Mutational analysis of a minibinder against a DUF1636 domain-containing protein

The target is a DUF1636 domain-containing protein from Alphaproteobacteria.

Target sequence: MILSICTRCRDGQENILVKRGGRRFAEALMRRITAGKSLVVRGVHCMSQCKRPCVVSFMSANSFTYSFGDLDPEDAEHIDAVIEFTGLYGESNEGFVLRDQRPKPLQAGILGRYPPLETNSDLVSNLSQFVGPN

Starting binder sequence: GKPSPEDFVKALDEKNAILFAFNYETPNGYYIFAFYNLKTGKSEYSISEDITEEDRKERLEEFEEAVEEAKKELAQ

Backbone model:
Amino acid sequence: MILSICTRCRDGQENILVKRGGRRFAEALMRRITAGKSLVVRGVHCMSQCKRPCVVSFMSANSFTYSFGDLDPEDAEHIDAVIEFTGLYGESNEGFVLRDQRPKPLQAGILGRYPPLETNSDLVSNLSQFVGPN
Amino acid sequence: GKPSPEDFVKALDEKNAILFAFNYETPNGYYIFAFYNLKTGKSEYSISEDITEEDRKERLEEFEEAVEEAKKELAQ
């Protein structure tokens, strides 16, 4: 599982808080991650969601990819929602997490949920000529 | 100086793929903040003064195991 954080997102608070919203979100996240959790995190400069800052994404091999926006770096509920989703995503089947299973900030704040190229999910037509359900 | 969340985020902004493990074990402020930088191949640690030597060793071993596990995952 890889968490990508847009570190260059501007959330409109830069005149008061100085650092970009994306930078502040990443710092707040790092301060709140609890013991016993390892995570692969990477920074990206832009995810093309400049109207809905701040932005993160979750991806893993052969799993659904999520993009979330409207994340407020100064709202602990938003920080904790992203942390909680690392567990939900990691424990899920193929990264699929239902809307009502997601924390509230990640329900309305979803920018997209994208299937992997190949999946056994019923949400996607299989590219194979053979379907062998068990 | 010892690494901080700001140092970690600075490295993220430089577009490095970074593994991290963060371990914060006690309510009394004992902590280990550690990250591994895939670009440099180096691990960095920030560890509270009040950690016992036994806890320090155990937590750092957990971190190193997490780094190796994540490297295997990323190699796929």
């Amino acid at each position: 599982m890889i968490l990508s954080i847009c570190t260059r997102c501007r959330d409109g608070q830069e005149n008061i808080l100085v650092k970009r919203g994306g930078r502040r979100f990443a710092e707040a996240l790092m301060r709140r991650i609890t013991a016993g959790k390892s995570l692969v995190v990477r920074g990206v400069h832009c995810m093309s969601q400049c109207k809905r800052p701040c932005v993160v994404s979750f991806m893993s091999a052969n799993s659904f990819t999520y993009s979330f926006g409207d994340l407020d770096p100064e709202d602990a509920e938003h920080i904790d929602a992203v942390i909680e989703f690392t567990g939900l995503y990691g424990e899920s089947n193929e990264g699929f997490v239902l809307r009502d299973q997601r924390p509230k900030p990640l329900q309305a704040g979803i920018l997209g949920r994208y299937p992997p190229l190949e999946t056994n999910s019923d949400l996607v037509s299989n590219l194979s000529q053979f379907v062998g359900p068990n | 100086g010892k690494p901080s969340p700001e140092d970690f985020v600075k490295a993220l902004d430089e577009k490095n793929a970074i593994l991290f493990a963060f371990n914060y074990e006690t309510p009394n402020g004992y902590y280990i903040f550690a990250f591994y930088n895939l670009k440099t191949g180096k691990s960095e640690y920030s560890i509270s003064e009040d950690i016992t030597e036994e806890d320090r060793k155990e937590r750092l071993e957990e971190f190193e195991e997490a780094v190796e596990e994540a490297k295997k995952e990323l190699a796929q």

All structures and changes in binding described here are computed, and none has been confirmed by measurement.

1. In the L19->Y, N23->L, Y24->W variant, predicted recognition of the target is poorer than for the starting binder, the initial template. All three positions lie on the binder's first strand, where N23 rests against target A35, Y24 grazes it, and L19 lightly touches target L39 and V40. The variant cannot be placed reliably, so contacts do not explain the loss.

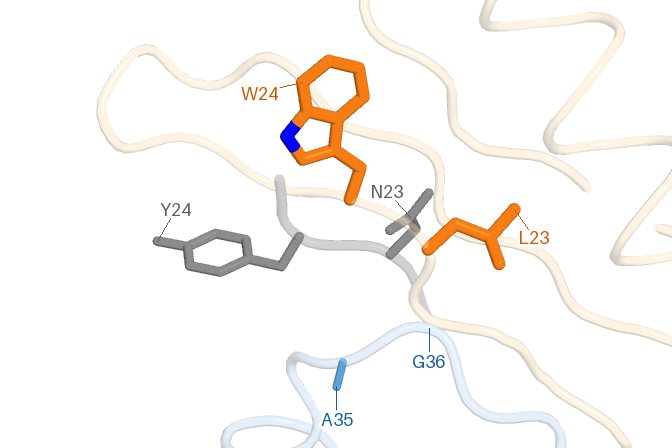
N23->L and Y24->W near target A35 and G36, with old side chains gray, new ones orange and target residues blue. Dashes in these pictures mark polar contacts in a single prediction; the text counts only contacts that most of the models share.

2. The predicted effect of I18->L and L19->D on affinity is strongly detrimental. Binder I18, in the loop before the first strand, pairs its backbone with target V41. No dependable complex emerges, but aspartate is a poor strand former, and its charge may be unwelcome beside target L39 and V40.

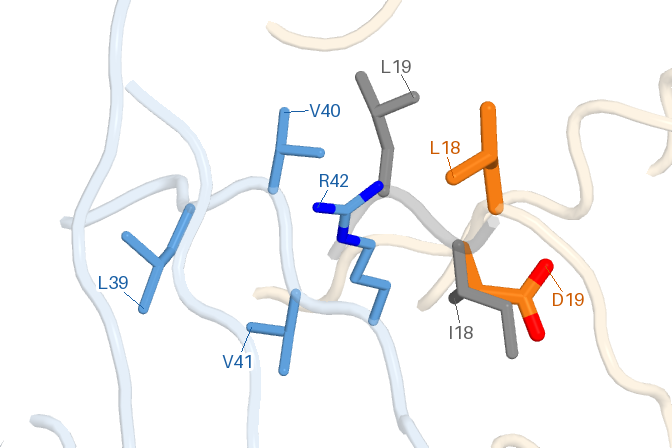
L19->D and I18->L, laid onto the template's pose, with target L39, V40, V41 and R42.

3. With L12->T, I18->M and N23->S, the binder is expected to bind far more weakly than the template. L12, on its first helix, lies against target V41 and R42. The new binding mode is uncertain. Small, polar threonine may cover that patch poorly, although the other mutations could contribute.

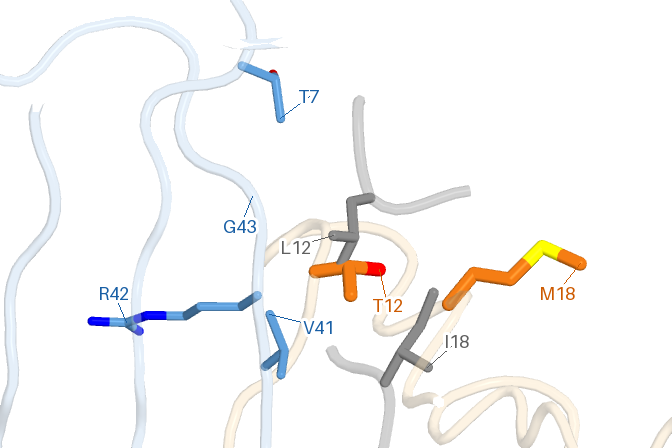
L12->T and I18->M, laid onto the template's pose, with target T7, V41, R42 and G43.

4. For P5->F, E6->V and F20->L, the computed binding verdict is strongly unfavorable. In the template, P5 meets target R31, E6 forms a salt bridge with target K19, and F20 covers target M30, I33, L39 and V41. Helix and strand contacts are thus altered together, and without a trustworthy model the cause remains open.

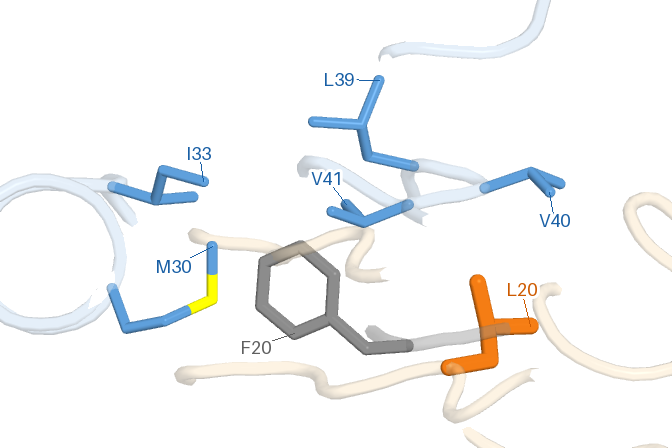
F20->L, laid onto the template's pose, with target M30, I33, L39, V40 and V41.

5. In the D13->E, F20->V, N23->R variant, predicted recognition is better, and this becomes the template. Binder E13 keeps the hydrogen bond to target T7 and exchanges a salt bridge with target R8 for one with the target's R23. V20 gives up phenylalanine's hydrophobic contacts. The binder's new R23 lies along target R31 and I33, donating hydrogen bonds to their backbones, while its own backbone pairs with target G36. The binder strand apparently slips by one residue, since L19 and A21 replace positions 18 and 20 opposite target V41 and L39. No single mutation can be credited.

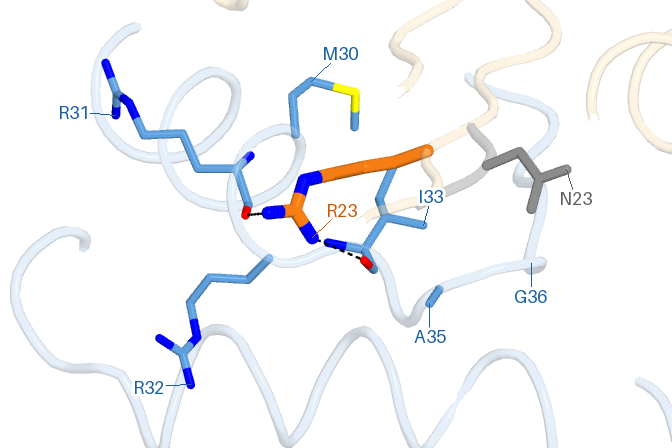
N23->R with target M30, R31, R32, I33, A35 and G36.

6. The modelled effect of V20->Y, R23->S and F33->L on affinity is detrimental. Binder Y20 gains a hydrogen bond to target S38, and L33, on the second strand, still meets target M30. S23 touches target I33 but loses arginine's hydrogen bonds, which plausibly outweighs the gain.

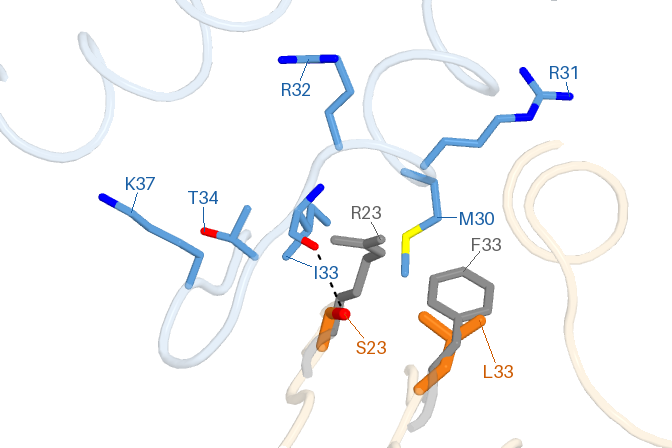
R23->S and F33->L with target M30, R31, R32, I33, T34 and K37.

7. Carrying P5->L, E13->Y and A21->W, the binder is predicted to bind more weakly than the template. L5 loses contact with target E27, and Y13 bonds to the backbone of target T7 but forfeits the salt bridge to target R23. W21 keeps its strand pairing and extends beyond target M30 to I33. The lost charge pair or crowding by tryptophan may be responsible.

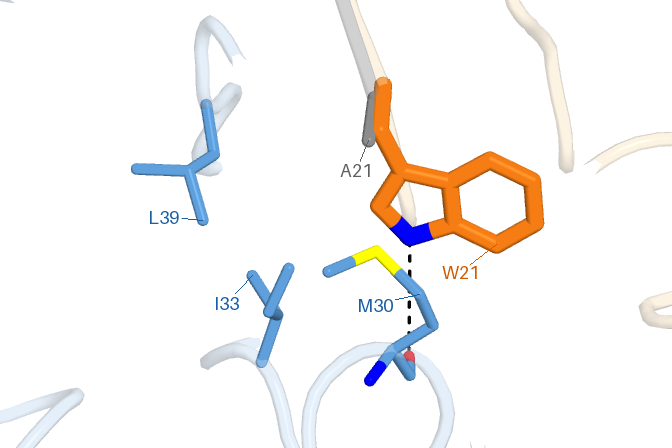
A21->W with target M30, I33 and L39.

8. For E6->P and L38->I, the predicted verdict is strongly unfavorable. Binder E6 pairs with target K19 and lies against target E27, whereas loop residue L38 only brushes target V40. No reliable placement is found. Proline removes the charge and, directly after P5, may distort the first helix.

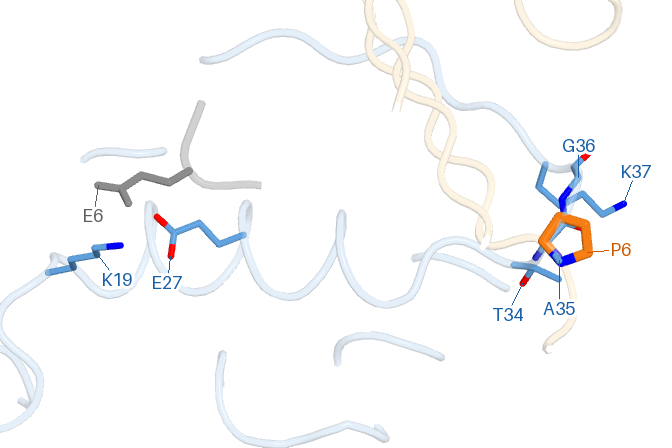
E6->P, laid onto the template's pose, with target K19, E27 and T34 through K37.

9. In the L12->S, L19->W, E62->H variant, computed recognition is much poorer. Binder L19 pairs with target V41, while E62, on the second helix, scarcely reaches target G36. The complex is again poorly defined. As with threonine, serine at position 12 may leave target V41 and R42 without a hydrophobic partner.

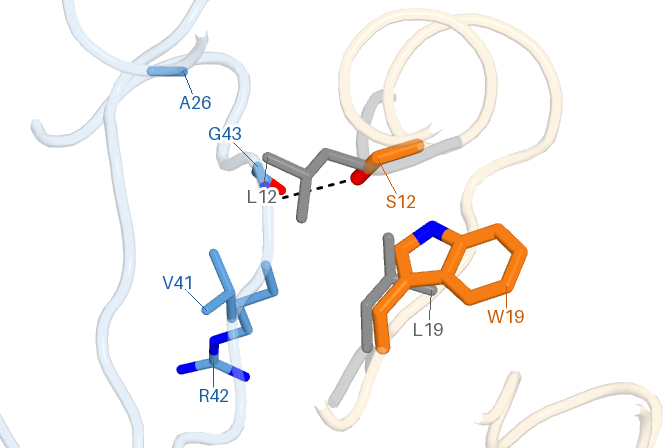
L12->S and L19->W with target A26, V41, R42 and G43.

10. The expected effect of F8->A and V67->I on affinity is beneficial, and both enter the template. On the first helix, A8 retains contact with target M30 but no longer reaches target V41. Position 67, on the second helix, has no lasting target contact before or after. Binder F22 and R23 gain contacts with target K37, so removing the ring may let the binder settle differently, although an internal effect of I67 is also possible.

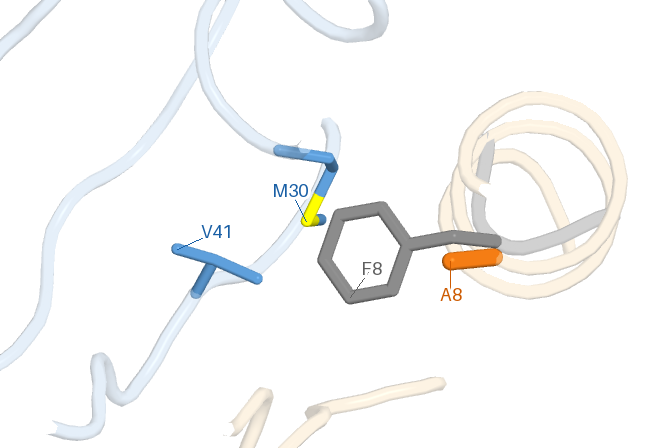
F8->A with target M30 and V41.

11. With E6->K, L19->G and L74->I, the binder is expected to bind more weakly than the template. E6, by now bridged to target R31, gives way to a positive charge near target K19, which is probably repulsive. G19 preserves the pairing with target V41 but may loosen the strand, and I74 remains marginal to target V40. Binder E13 also loses its hydrogen bond to target T7.

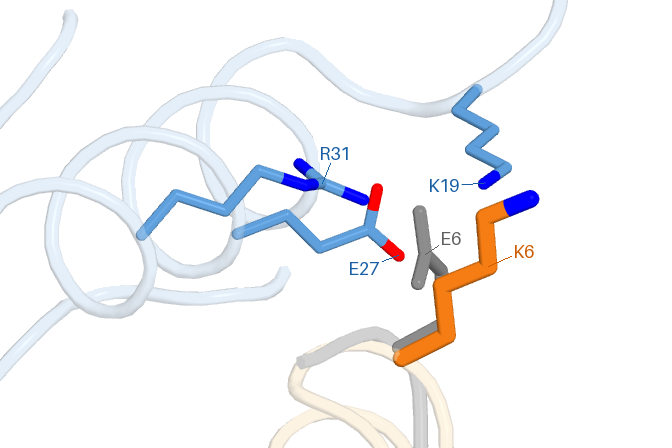
E6->K with target K19, E27 and R31.

12. For A8->D and A70->H, the modelled verdict is strongly unfavorable. Binder D8 still contacts target M30, putting a carboxylate against a hydrophobic side chain, probably at a cost in desolvation. H70, on the second helix, gains a hydrogen bond to target S38 and leans on target V40, though its bulk may be a burden. The bridge from binder E6 shifts from target R31 to K19.

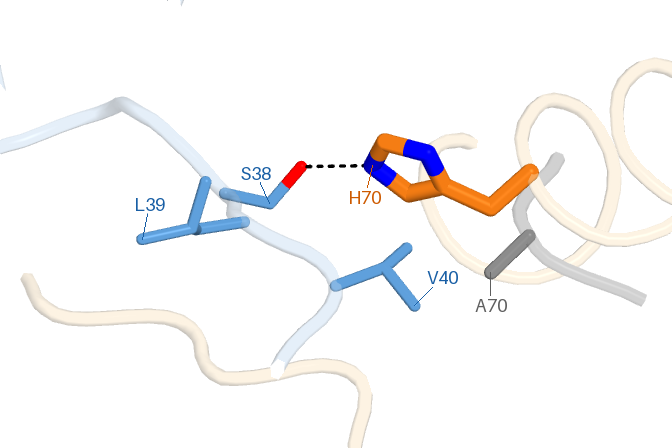
A70->H with target S38, L39 and V40.

13. In the I51->A, R59->L, A70->G variant, predicted recognition is better, and all three mutations are carried forward. Loop position 51 and helical position 59 have no sustained target contact, and G70, like alanine, only skims target V40. Binder R23 gains a hydrogen bond to the backbone of target M30 and rests on target R31. Any benefit seems indirect, as the mutated residues' contacts do not explain it.

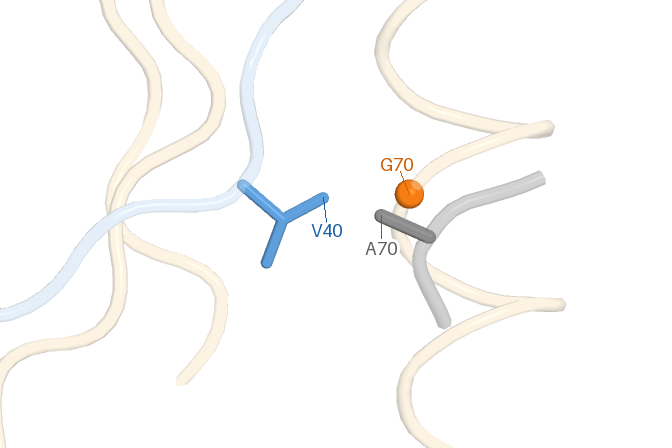
A70->G with target V40.

14. The computed effect of L12->E and A66->V on affinity is strongly detrimental. Binder L12 covers target V41, R42 and G43, whereas E12 holds no stable contact, even with that arginine. V66, on the second helix, settles against target S38, while binder P5 leaves target M30 and R31. Together with the threonine and serine variants, this suggests that position 12 needs a hydrophobic side chain.

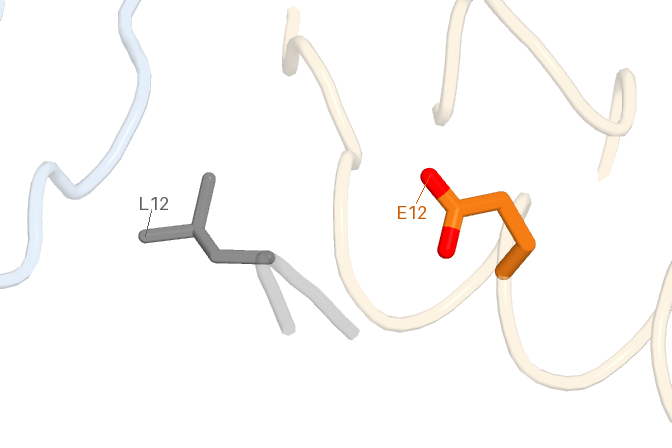
L12->E, with the old binder laid onto the new pose and no target residue close enough to draw.

15. Bearing A17->L, E25->S and A66->N, the binder is predicted to bind far more weakly than the template. The original residues are all peripheral: loop residue A17 lies near target V41 and R42, strand residue E25 near target A35, and A66 near target S38. No credible complex is obtained, and these faint contacts leave the loss unexplained.

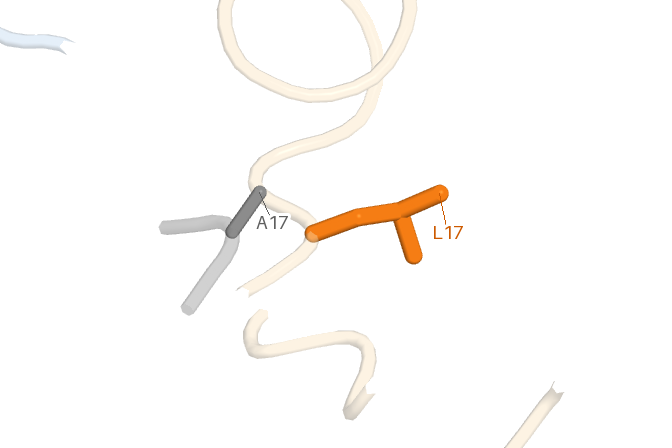
A17->L, with no target residue close enough to draw.

16. For P3->V, K15->P and D50->G, the predicted verdict is neutral, and the template is retained. These loop positions lack persistent target contacts in both designs. Binder R23 trades its hydrogen bonds to the backbones of target M30 and R31 for one to target I33, suggesting some freedom in its choice of partner.

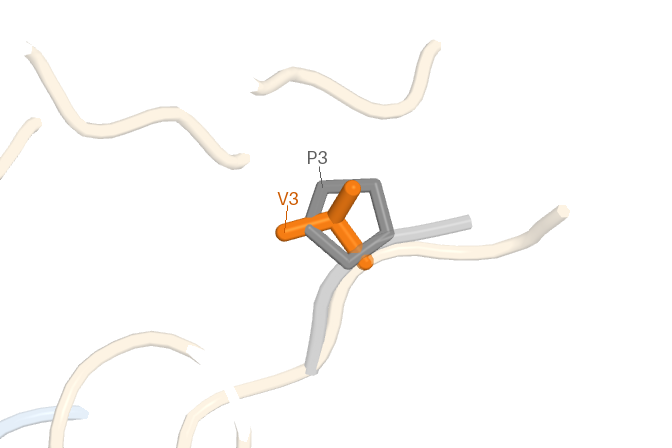
P3->V, with no target residue close enough to draw.

17. In the F22->A, R23->E, G70->F variant, modelled recognition is much poorer. Binder F22 had rested on target K37 and S38, and G70 beside target V40. The variant has no convincing placement. Glutamate cannot donate hydrogen bonds to the backbone carbonyls that arginine engages, though losing one ring and adding another may also matter.

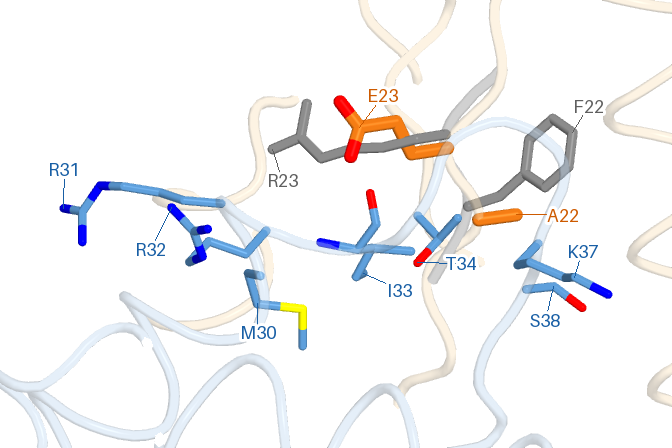
R23->E and F22->A, laid onto the template's pose, with target M30 through T34, K37 and S38.

18. The expected effect of V20->I and R23->W on affinity is strongly detrimental. Binder I20, like valine, makes only glancing contact with the target strand. W23 lies against target I33 and T34 and keeps the backbone pairing with target G36, but the hydrogen bonds to target M30 and R31 disappear, as does that from binder E13 to target T7. Aromatic packing apparently cannot replace arginine's polar contacts.

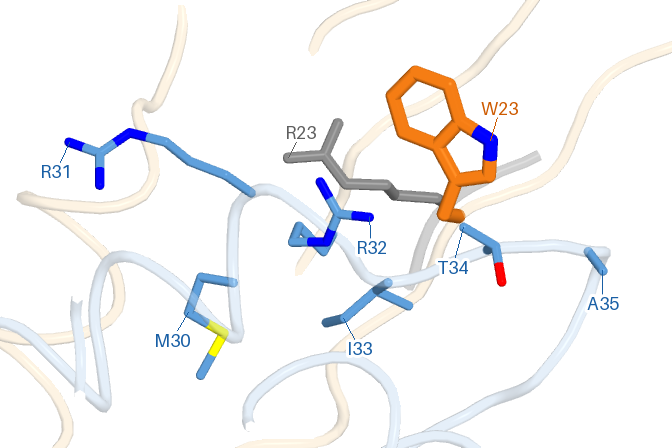
R23->W with target M30 through A35.

19. With A21->F and R23->Q, the binder is predicted to bind far more weakly than the template. F21 keeps its pairing with target L39 and reaches target I33 as well as M30. Q23 bonds to the backbones of target M30 and I33 but loses target R31 and the G36 pairing. Neutral hydrogen bonds may be insufficient here, or the ring at position 21 may crowd the interface, as tryptophan possibly does.

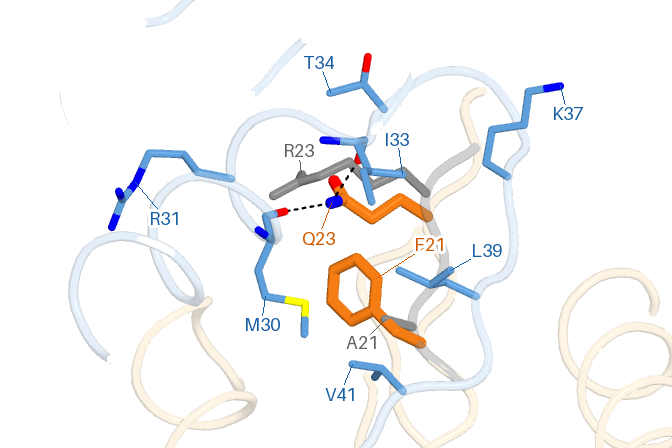
R23->Q and A21->F with target M30, R31, I33, T34, K37, L39 and V41.

The best design overall is variant 13, which combines F8->A, D13->E, F20->V, N23->R, I51->A, R59->L, V67->I and A70->G. Its interface is modelled with confidence, and its predicted binding is far better than that of the starting binder.

Final binder sequence: GKPSPEDAVKALEEKNAILVAFRYETPNGYYIFAFYNLKTGKSEYSISEDATEEDRKELLEEFEEAIEEGKKELAQ

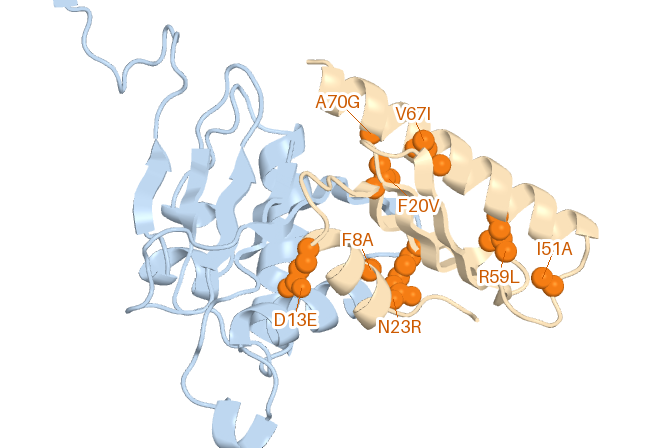
The whole final complex, with the target pale blue, the binder pale orange and side chains that differ from the start as orange spheres.

Because mutations were always combined, preferences at single positions remain inferences. The predictions favor a binder strand whose backbone pairs with target V41, L39 and G36 through positions 19, 21 and 23, with F22 against target K37 and S38. At binder position 23 they favor arginine, hydrogen-bonded to the target backbone around M30 to I33. Along the first helix, they favor leucine at 12 over target V41 to G43, P5 and V9 against the target helix, and glutamates at 6 and 13 facing target R31 and R23. Small nonpolar residues at binder positions 8 and 21 suit target M30, and a small residue at 70 suits target V40. The predictions argue against polar residues at binder position 12, aspartate at 8, aromatic rings at 21, bulk at 70, and replacing E6, L19 or R23.